MIP18 family-like domain-containing protein (Parcubacteria group): variants of a three-helix minibinder

The target is the MIP18 family-like domain-containing protein from Parcubacteria group, possibly one domain of a longer chain.

Target sequence: MLQLSDLLSRFKGISNTEKIKKEVAGQEITTIIGVPVTYQQIAISKNTLILKVQPIIKSEVMLKKEELLQKIKNIPGLEHITSIQ

Starting binder sequence: SSEEEDEEIERKLRRIREILNEVLDVVEEELKEKPGETSREMVEKIREKLEEVKDLSRQYREPKSEAQRRELRRVILAMSEKYEEFEEELKKLD

The structures and outcomes below are all computed, not measured: each effect comes from comparing how a structure prediction model rates the interface with and without the change.

The first variant combines two replacements in the binder: M to I at position 42, in helix 2, and D to Y at position 94, at the chain's end. Predicted affinity is essentially unchanged, so the starting design remains the parent. M42 lies against L8, F11 and K12 of the target, while I42 keeps only L8. Position 94 has no steady target contact with either residue. The shorter isoleucine probably reaches less of the surface but is still greasy, which may be why little is lost.

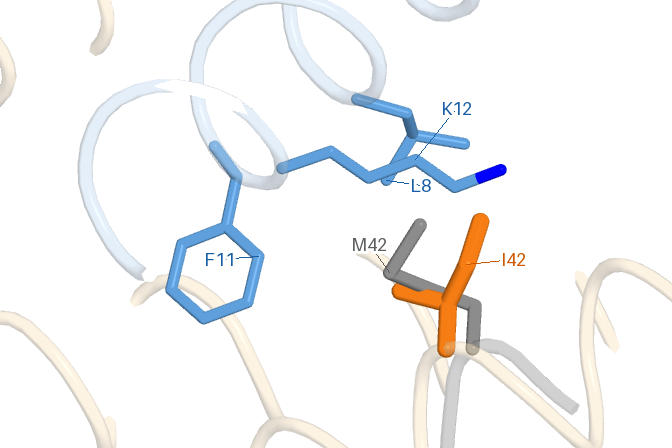
M to I at position 42 of the binder, old side chain in gray and new one in orange, with target residues L8, F11 and K12 in blue. These views use one predicted model apiece and draw its polar contacts as dashes; only those that persist from model to model count as bonds in the text.

Next come V to F at position 23, in binder helix 1, and K to H at position 82, in helix 3. This variant is predicted to bind more tightly and becomes the new parent. V23 touches only the target's F11; F23 reaches L7, L8 and F11. K82 sits near the target's K19, a like charge, and against I20. H82 instead lies against I14 and E23 and hydrogen-bonds to E23. Nearby, the binder's R74, V75 and Y83 pick up contacts with E28, V24 and F11 respectively. A larger aromatic on a greasy patch and relief from a like charge are both plausible reasons, but the pair was changed together, so neither can take the credit here.

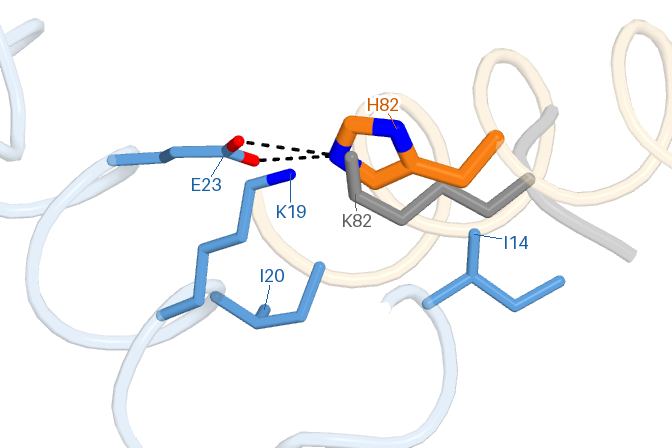
K to H at position 82 of the binder, with target residues I14, K19, I20 and E23.

The following variant carries Q to R at position 68 and E to R at position 89, both in binder helix 3. Predicted binding is stronger again, and both replacements are carried forward. Q68 only grazes the target's N74. R68 hydrogen-bonds to the backbone of N74, rests against P76 and forms a salt bridge with E79. At position 89 the trade looks less favorable: E89 has a salt bridge with the target's R10, whereas R89 brings a like charge close to R10, though it also touches L2. The new pairing with E79 is the likelier source of the gain, but this variant alone cannot separate the two changes.

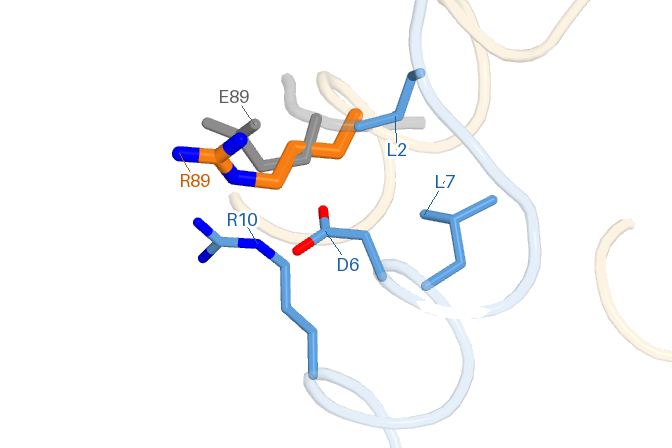
E to R at position 89 of the binder, with target residues L2, D6, L7 and R10.

Two more helix 3 positions change together in the next variant: R to N at position 68 and F to I at position 86. Predicted binding is much weaker, and the parent is kept. R68 gives up its contacts with N74, P76 and E79, and N68 finds no steady replacement. F86 lies across L7, R10, F11 and I14 of the target, while I86 just reaches L8. The binder also settles in a different pose, so the old and new contacts aren't like for like. Losing a charged anchor and a large aromatic at once could account for the drop, but their shares are unknown.

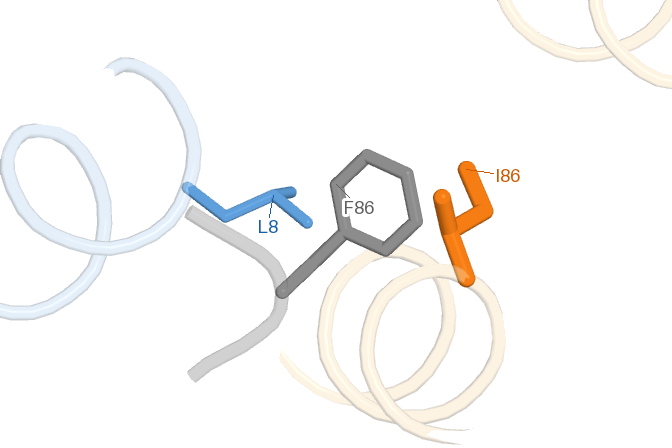
F to I at position 86, with the old binder laid onto the new pose and target residue L8 drawn.

Position 82 returns with a single replacement, H to K, which restores the starting residue in the current parent. The result is a large predicted loss, and H82 stays. In the parent, H82 touches the target's I14 and hydrogen-bonds to E23. With K82 the model doesn't settle on a reliable binding pose, so there are no new contacts to compare. Bringing a positive charge back near K19 is a possible cause.

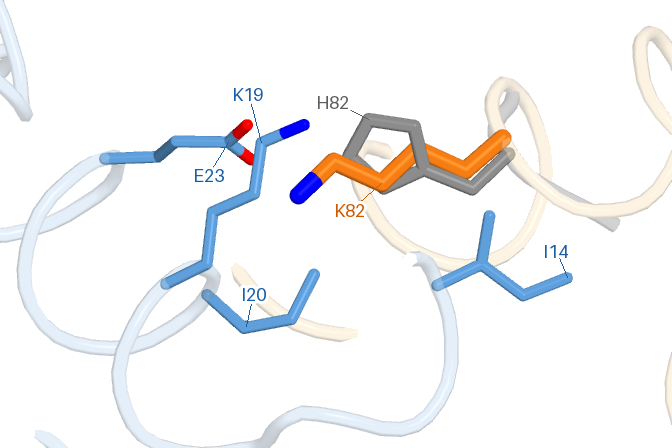
H to K at position 82, with the variant laid onto the earlier design's pose, near target residues I14, K19, I20 and E23.

In helix 2, a single replacement puts I in place of E at position 52. Predicted affinity decreases sharply, and the parent is unchanged. E52 has only a marginal contact with the target's T17, and the variant yields no trustworthy pose. So small a contact doesn't explain so large an effect, and the cause remains open.

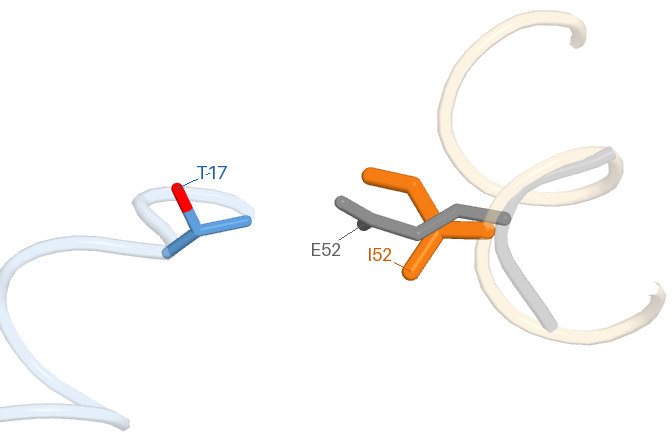
E to I at position 52, with the variant laid onto the earlier design's pose, near target residue T17.

The next pair is E to R at position 71, in binder helix 3, and D to W at position 94. The variant is predicted to bind far more weakly and is not carried forward. E71 touches N74 and I75 of the target but has a like charge nearby in E28. R71 keeps those two contacts and forms a salt bridge with E28, which looks like an improvement, yet it also lies against the target's K71, another positive charge. That clash of charges may contribute, but the contacts don't clearly explain the size of the loss. W94 has no steady contact, as was true of D94.

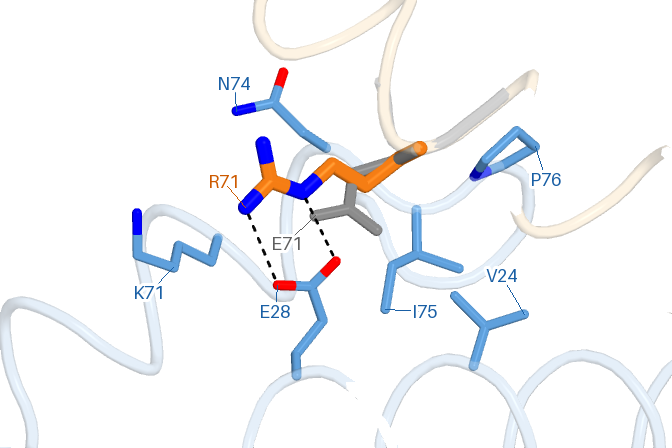
E to R at position 71 of the binder, with target residues V24, E28, K71, N74, I75 and P76.

Near the end of helix 3, K to E at position 92 is tried alone. It makes no real difference to predicted binding, and the parent stays as it was. K92 has a slight contact with the target's L2, and E92 has an equally slight one with Q3. A side chain at the margin of the interface probably has little influence, even when its charge is reversed.

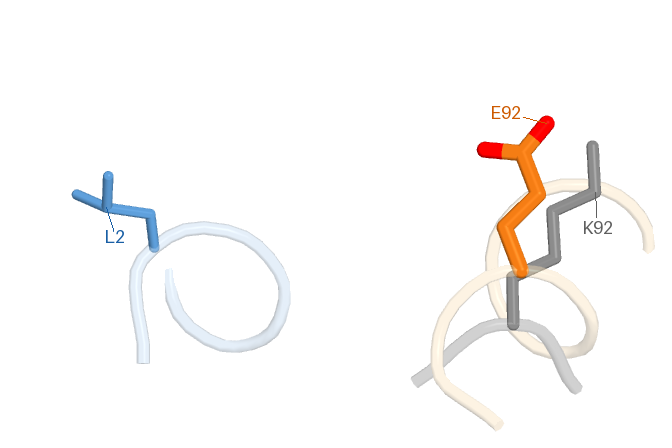
K to E at position 92 of the binder, with target residue L2.

Position 42 in helix 2 is tested again, now with M to T as the only replacement. Predicted binding is much weaker, so M42 is retained. M42 spans L8, F11 and K12 of the target; T42 has no steady contact, and the whole pose shifts. Threonine is smaller and more polar than methionine, so it is probably a poor partner for L8 and F11. The earlier isoleucine, which is also short but greasy, was tolerated in the starting design.

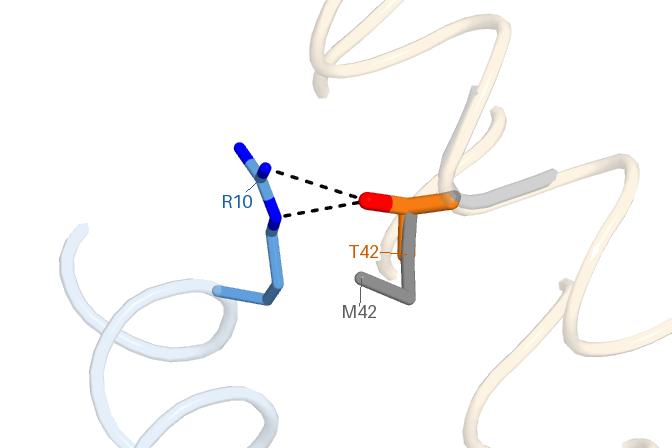
M to T at position 42, with the old binder laid onto the new pose and target residue R10 drawn.

At position 68, R to E is the only change in the next variant. It brings a large predicted loss, and the parent holds. R68 has its hydrogen bond to the backbone of N74, its contact with P76 and its salt bridge with E79. The model gives no dependable pose for E68, so its contacts can't be read. A negative side chain near the target's E79 would be expected to repel rather than attract, which fits the result.

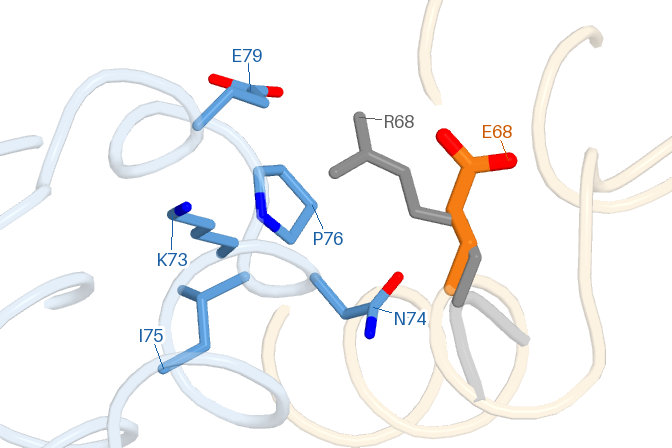
R to E at position 68, with the variant laid onto the earlier design's pose, near target residues K73, N74, I75, P76 and E79.

The next variant joins M to Y at position 79, in the middle of helix 3, with D to L at position 94. Predicted affinity decreases, though less drastically than in several variants above, and M79 stays. Both M79 and Y79 lie against the target's I20, and position 94 remains free of steady contacts. Elsewhere the binder's K49 gains a hydrogen bond to T17 and H82 touches E23, while R74 no longer rests against E28. This mixture of small gains and losses doesn't account for the weaker prediction.

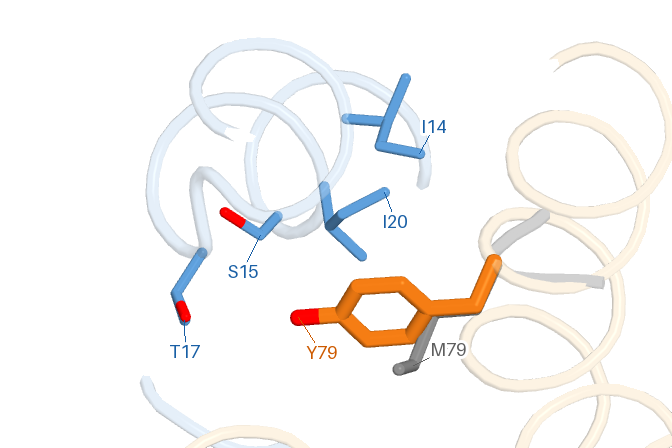
M to Y at position 79 of the binder, with target residues I14, S15, T17 and I20.

Helix 3 then takes H to I at position 82 and K to Y at position 92. The variant is predicted to bind much more weakly, and neither replacement is kept. H82 loses its contact with I14 and its hydrogen bond to E23, and I82 makes no steady contact in their place. The slight touch between K92 and L2 goes too, and the binder adopts a different pose. Isoleucine can't form a side-chain hydrogen bond with E23, which may be part of the problem, although Y92 can't be ruled out.

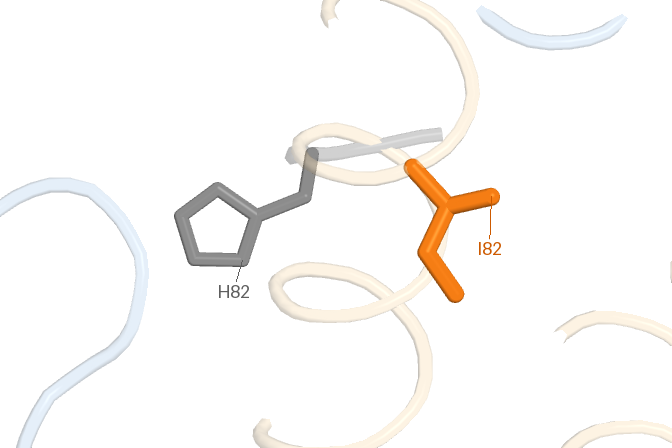
H to I at position 82, with the old binder laid onto the new pose; no target residue is close enough to be drawn.

R to S at position 68 is the next single replacement. Predicted binding is weaker, a plain loss but not among the largest, and R68 remains in the parent. S68 keeps only a faint contact with N74, and the links to P76 and E79 disappear. R74 also loses its contact with E28, while H82 gains one with E23. Serine is short and uncharged, so it can't replace the salt bridge with E79.

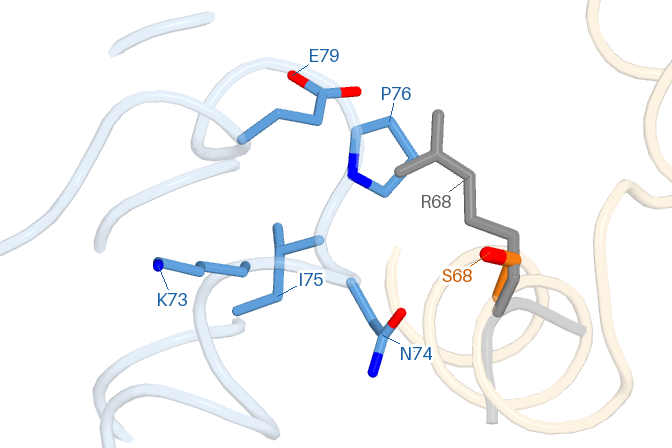
R to S at position 68 of the binder, with target residues K73, N74, I75, P76 and E79.

Another aromatic is placed at position 79, M to F, alongside D to I at position 94. This costs a great deal of predicted affinity, and the parent is unchanged. F79 still lies against the target's I20, and the binder's neighboring A78 gains a contact with I20 as well. Nothing in these contacts explains the loss, and the change at position 94, again without steady contact, was made at the same time.

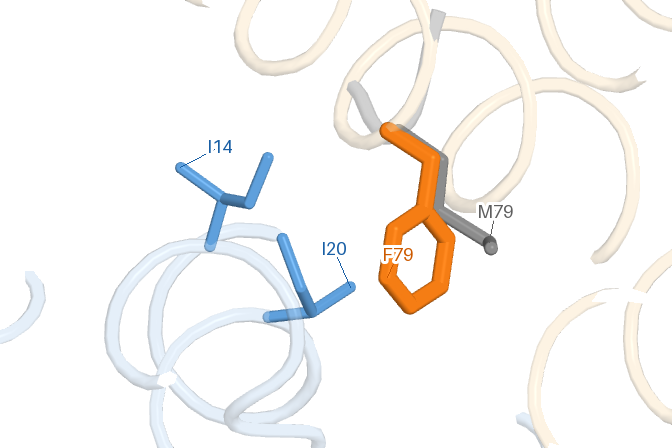
M to F at position 79 of the binder, with target residues I14 and I20.

R to L at position 68 now comes with Y to F at position 83, one helix 3 residue at each end of the patch. Together they bring a steep predicted loss and are not carried forward. L68 has no steady contact in place of those with N74, P76 and E79. Y83 lies against F11 and I14 of the target, while F83 lies against L8 and F11 in a different pose. Leucine has no charge to offer E79, which probably matters, but the effect of F83 can't be separated.

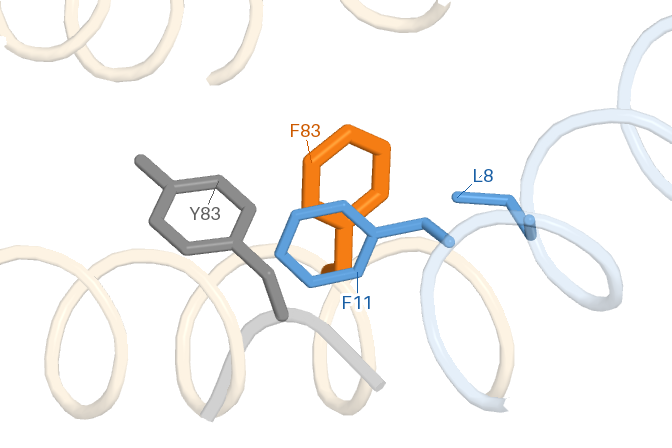
Y to F at position 83, with the old binder laid onto the new pose, near target residues L8 and F11.

A to F at position 78, in helix 3, is made alone. The variant is predicted to bind more tightly and becomes the new parent. A78 only just meets I20 and E23, whereas F78 lies against E23, V24 and Q27 of the target. R74 gains contact with Q27 and a hydrogen bond to it, H82 gains contact with K19, and V75 lets go of V24. The larger side chain most likely helps by covering surface that alanine is too small to reach.

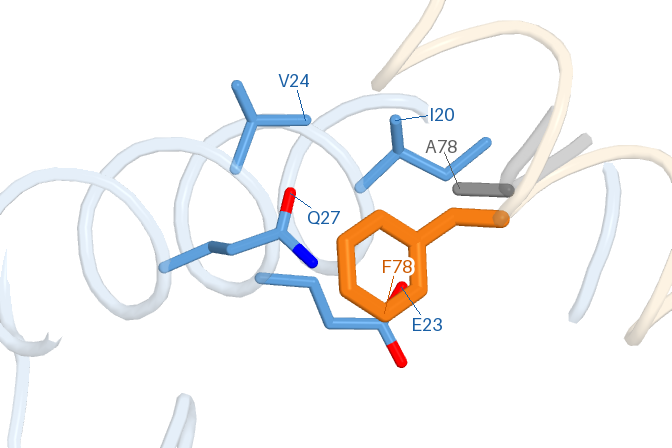
A to F at position 78 of the binder, with target residues I20, E23, V24 and Q27.

The next variant pairs K to L at position 45, in helix 2, with A to D at position 67, in helix 3. Predicted binding is about level with the parent, which is kept. K45 scarcely meets F11, while L45 lies against F11, K12 and S15. D67 makes firmer contact with N74 than A67 does, and V75 regains V24. More contacts bring no predicted benefit here, and the contacts don't say why.

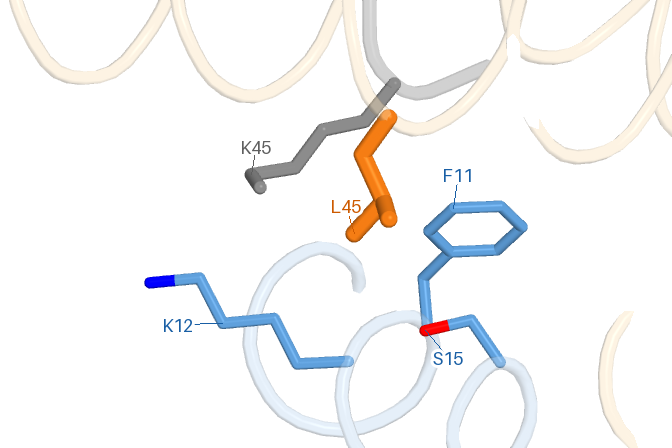
K to L at position 45 of the binder, with target residues F11, K12 and S15.

I to A at position 46, in helix 2, is then combined with H to K at position 82. The variant is predicted to bind far more weakly, and the parent stands. A46 still touches the target's F11, as I46 does. H82 has contacts with I14, K19 and I20 and a hydrogen bond to E23; K82 keeps only I14 and sits near K19 with a like charge. M42 loses F11 and R74 loses Q27, while L56 gains P76. The repulsion between K82 and K19 is a reasonable suspect, but A46 may share the blame.

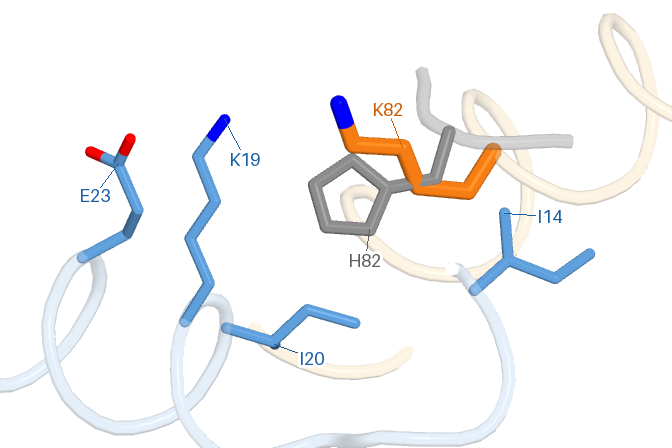
H to K at position 82 of the binder, in the variant that also has A46, with target residues I14, K19, I20 and E23.

The same H to K at position 82 is also made by itself in this parent. Predicted affinity again falls sharply, so H82 is kept. K82 touches I14, but the contacts with K19 and I20 and the hydrogen bond to E23 are gone, leaving a like charge beside K19. R74 loses Q27 and its contact with E28, M79 loses I20, and L90 gains L7. With no second replacement involved, the loss belongs to position 82, and the like charge is its likeliest source.

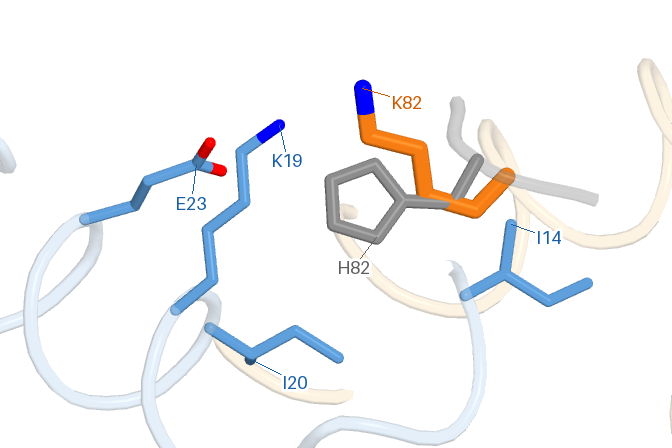
H to K at position 82 of the binder, as a single replacement, with target residues I14, K19, I20 and E23.

The best design overall is therefore the variant that added F78. It differs from the start by F23, R68, F78, H82 and R89, and its predicted binding is much stronger than the starting design's.

Final binder sequence: SSEEEDEEIERKLRRIREILNEFLDVVEEELKEKPGETSREMVEKIREKLEEVKDLSRQYREPKSEARRRELRRVILFMSEHYEEFEERLKKLD

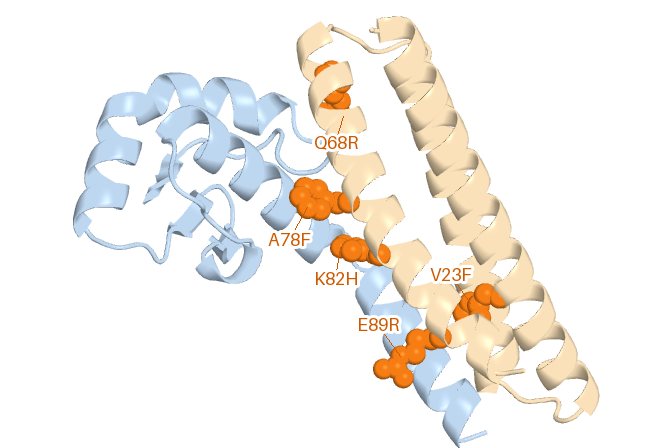
The whole final complex, with the target in pale blue, the binder in pale orange and the side chains that differ from the start as orange spheres.

What this target wants from a binder, as far as the predictions go, is a greasy face with well-placed polar contacts around it. The target's L7, L8, F11 and I14 form the main greasy patch, met by F23, M42, I46, Y83 and F86. The predictions favor a greasy side chain at 42: threonine is poor there, while isoleucine passed in the starting design. Large aromatics at 23 and 86 look suitable, though each was tested only alongside another change. Further along, F78 covers E23, V24 and Q27, and its benefit is the best isolated of the gains. M79 meets I20 and is favored over tyrosine or phenylalanine, with the caution that position 94 changed both times.

Two polar positions stand out. Position 68 favors arginine, which can pair with E79 and hold the backbone of N74; glutamate and serine each weaken the prediction alone, and asparagine and leucine do so in combination. Position 82 favors histidine, which hydrogen-bonds to E23. Lysine there is a repeated liability beside K19, and isoleucine also fares badly, though together with Y92.

The predictions advise against positive charge near K19, negative charge near E79, and small polar residues facing L8 and F11. They also favor leaving E52 and E71 alone, although the contacts don't explain why, and the E71 test included W94. Position 92 tolerates a reversal of charge. Finally, a new contact is no guarantee of a gain: L45 and D67 add several without improving the prediction.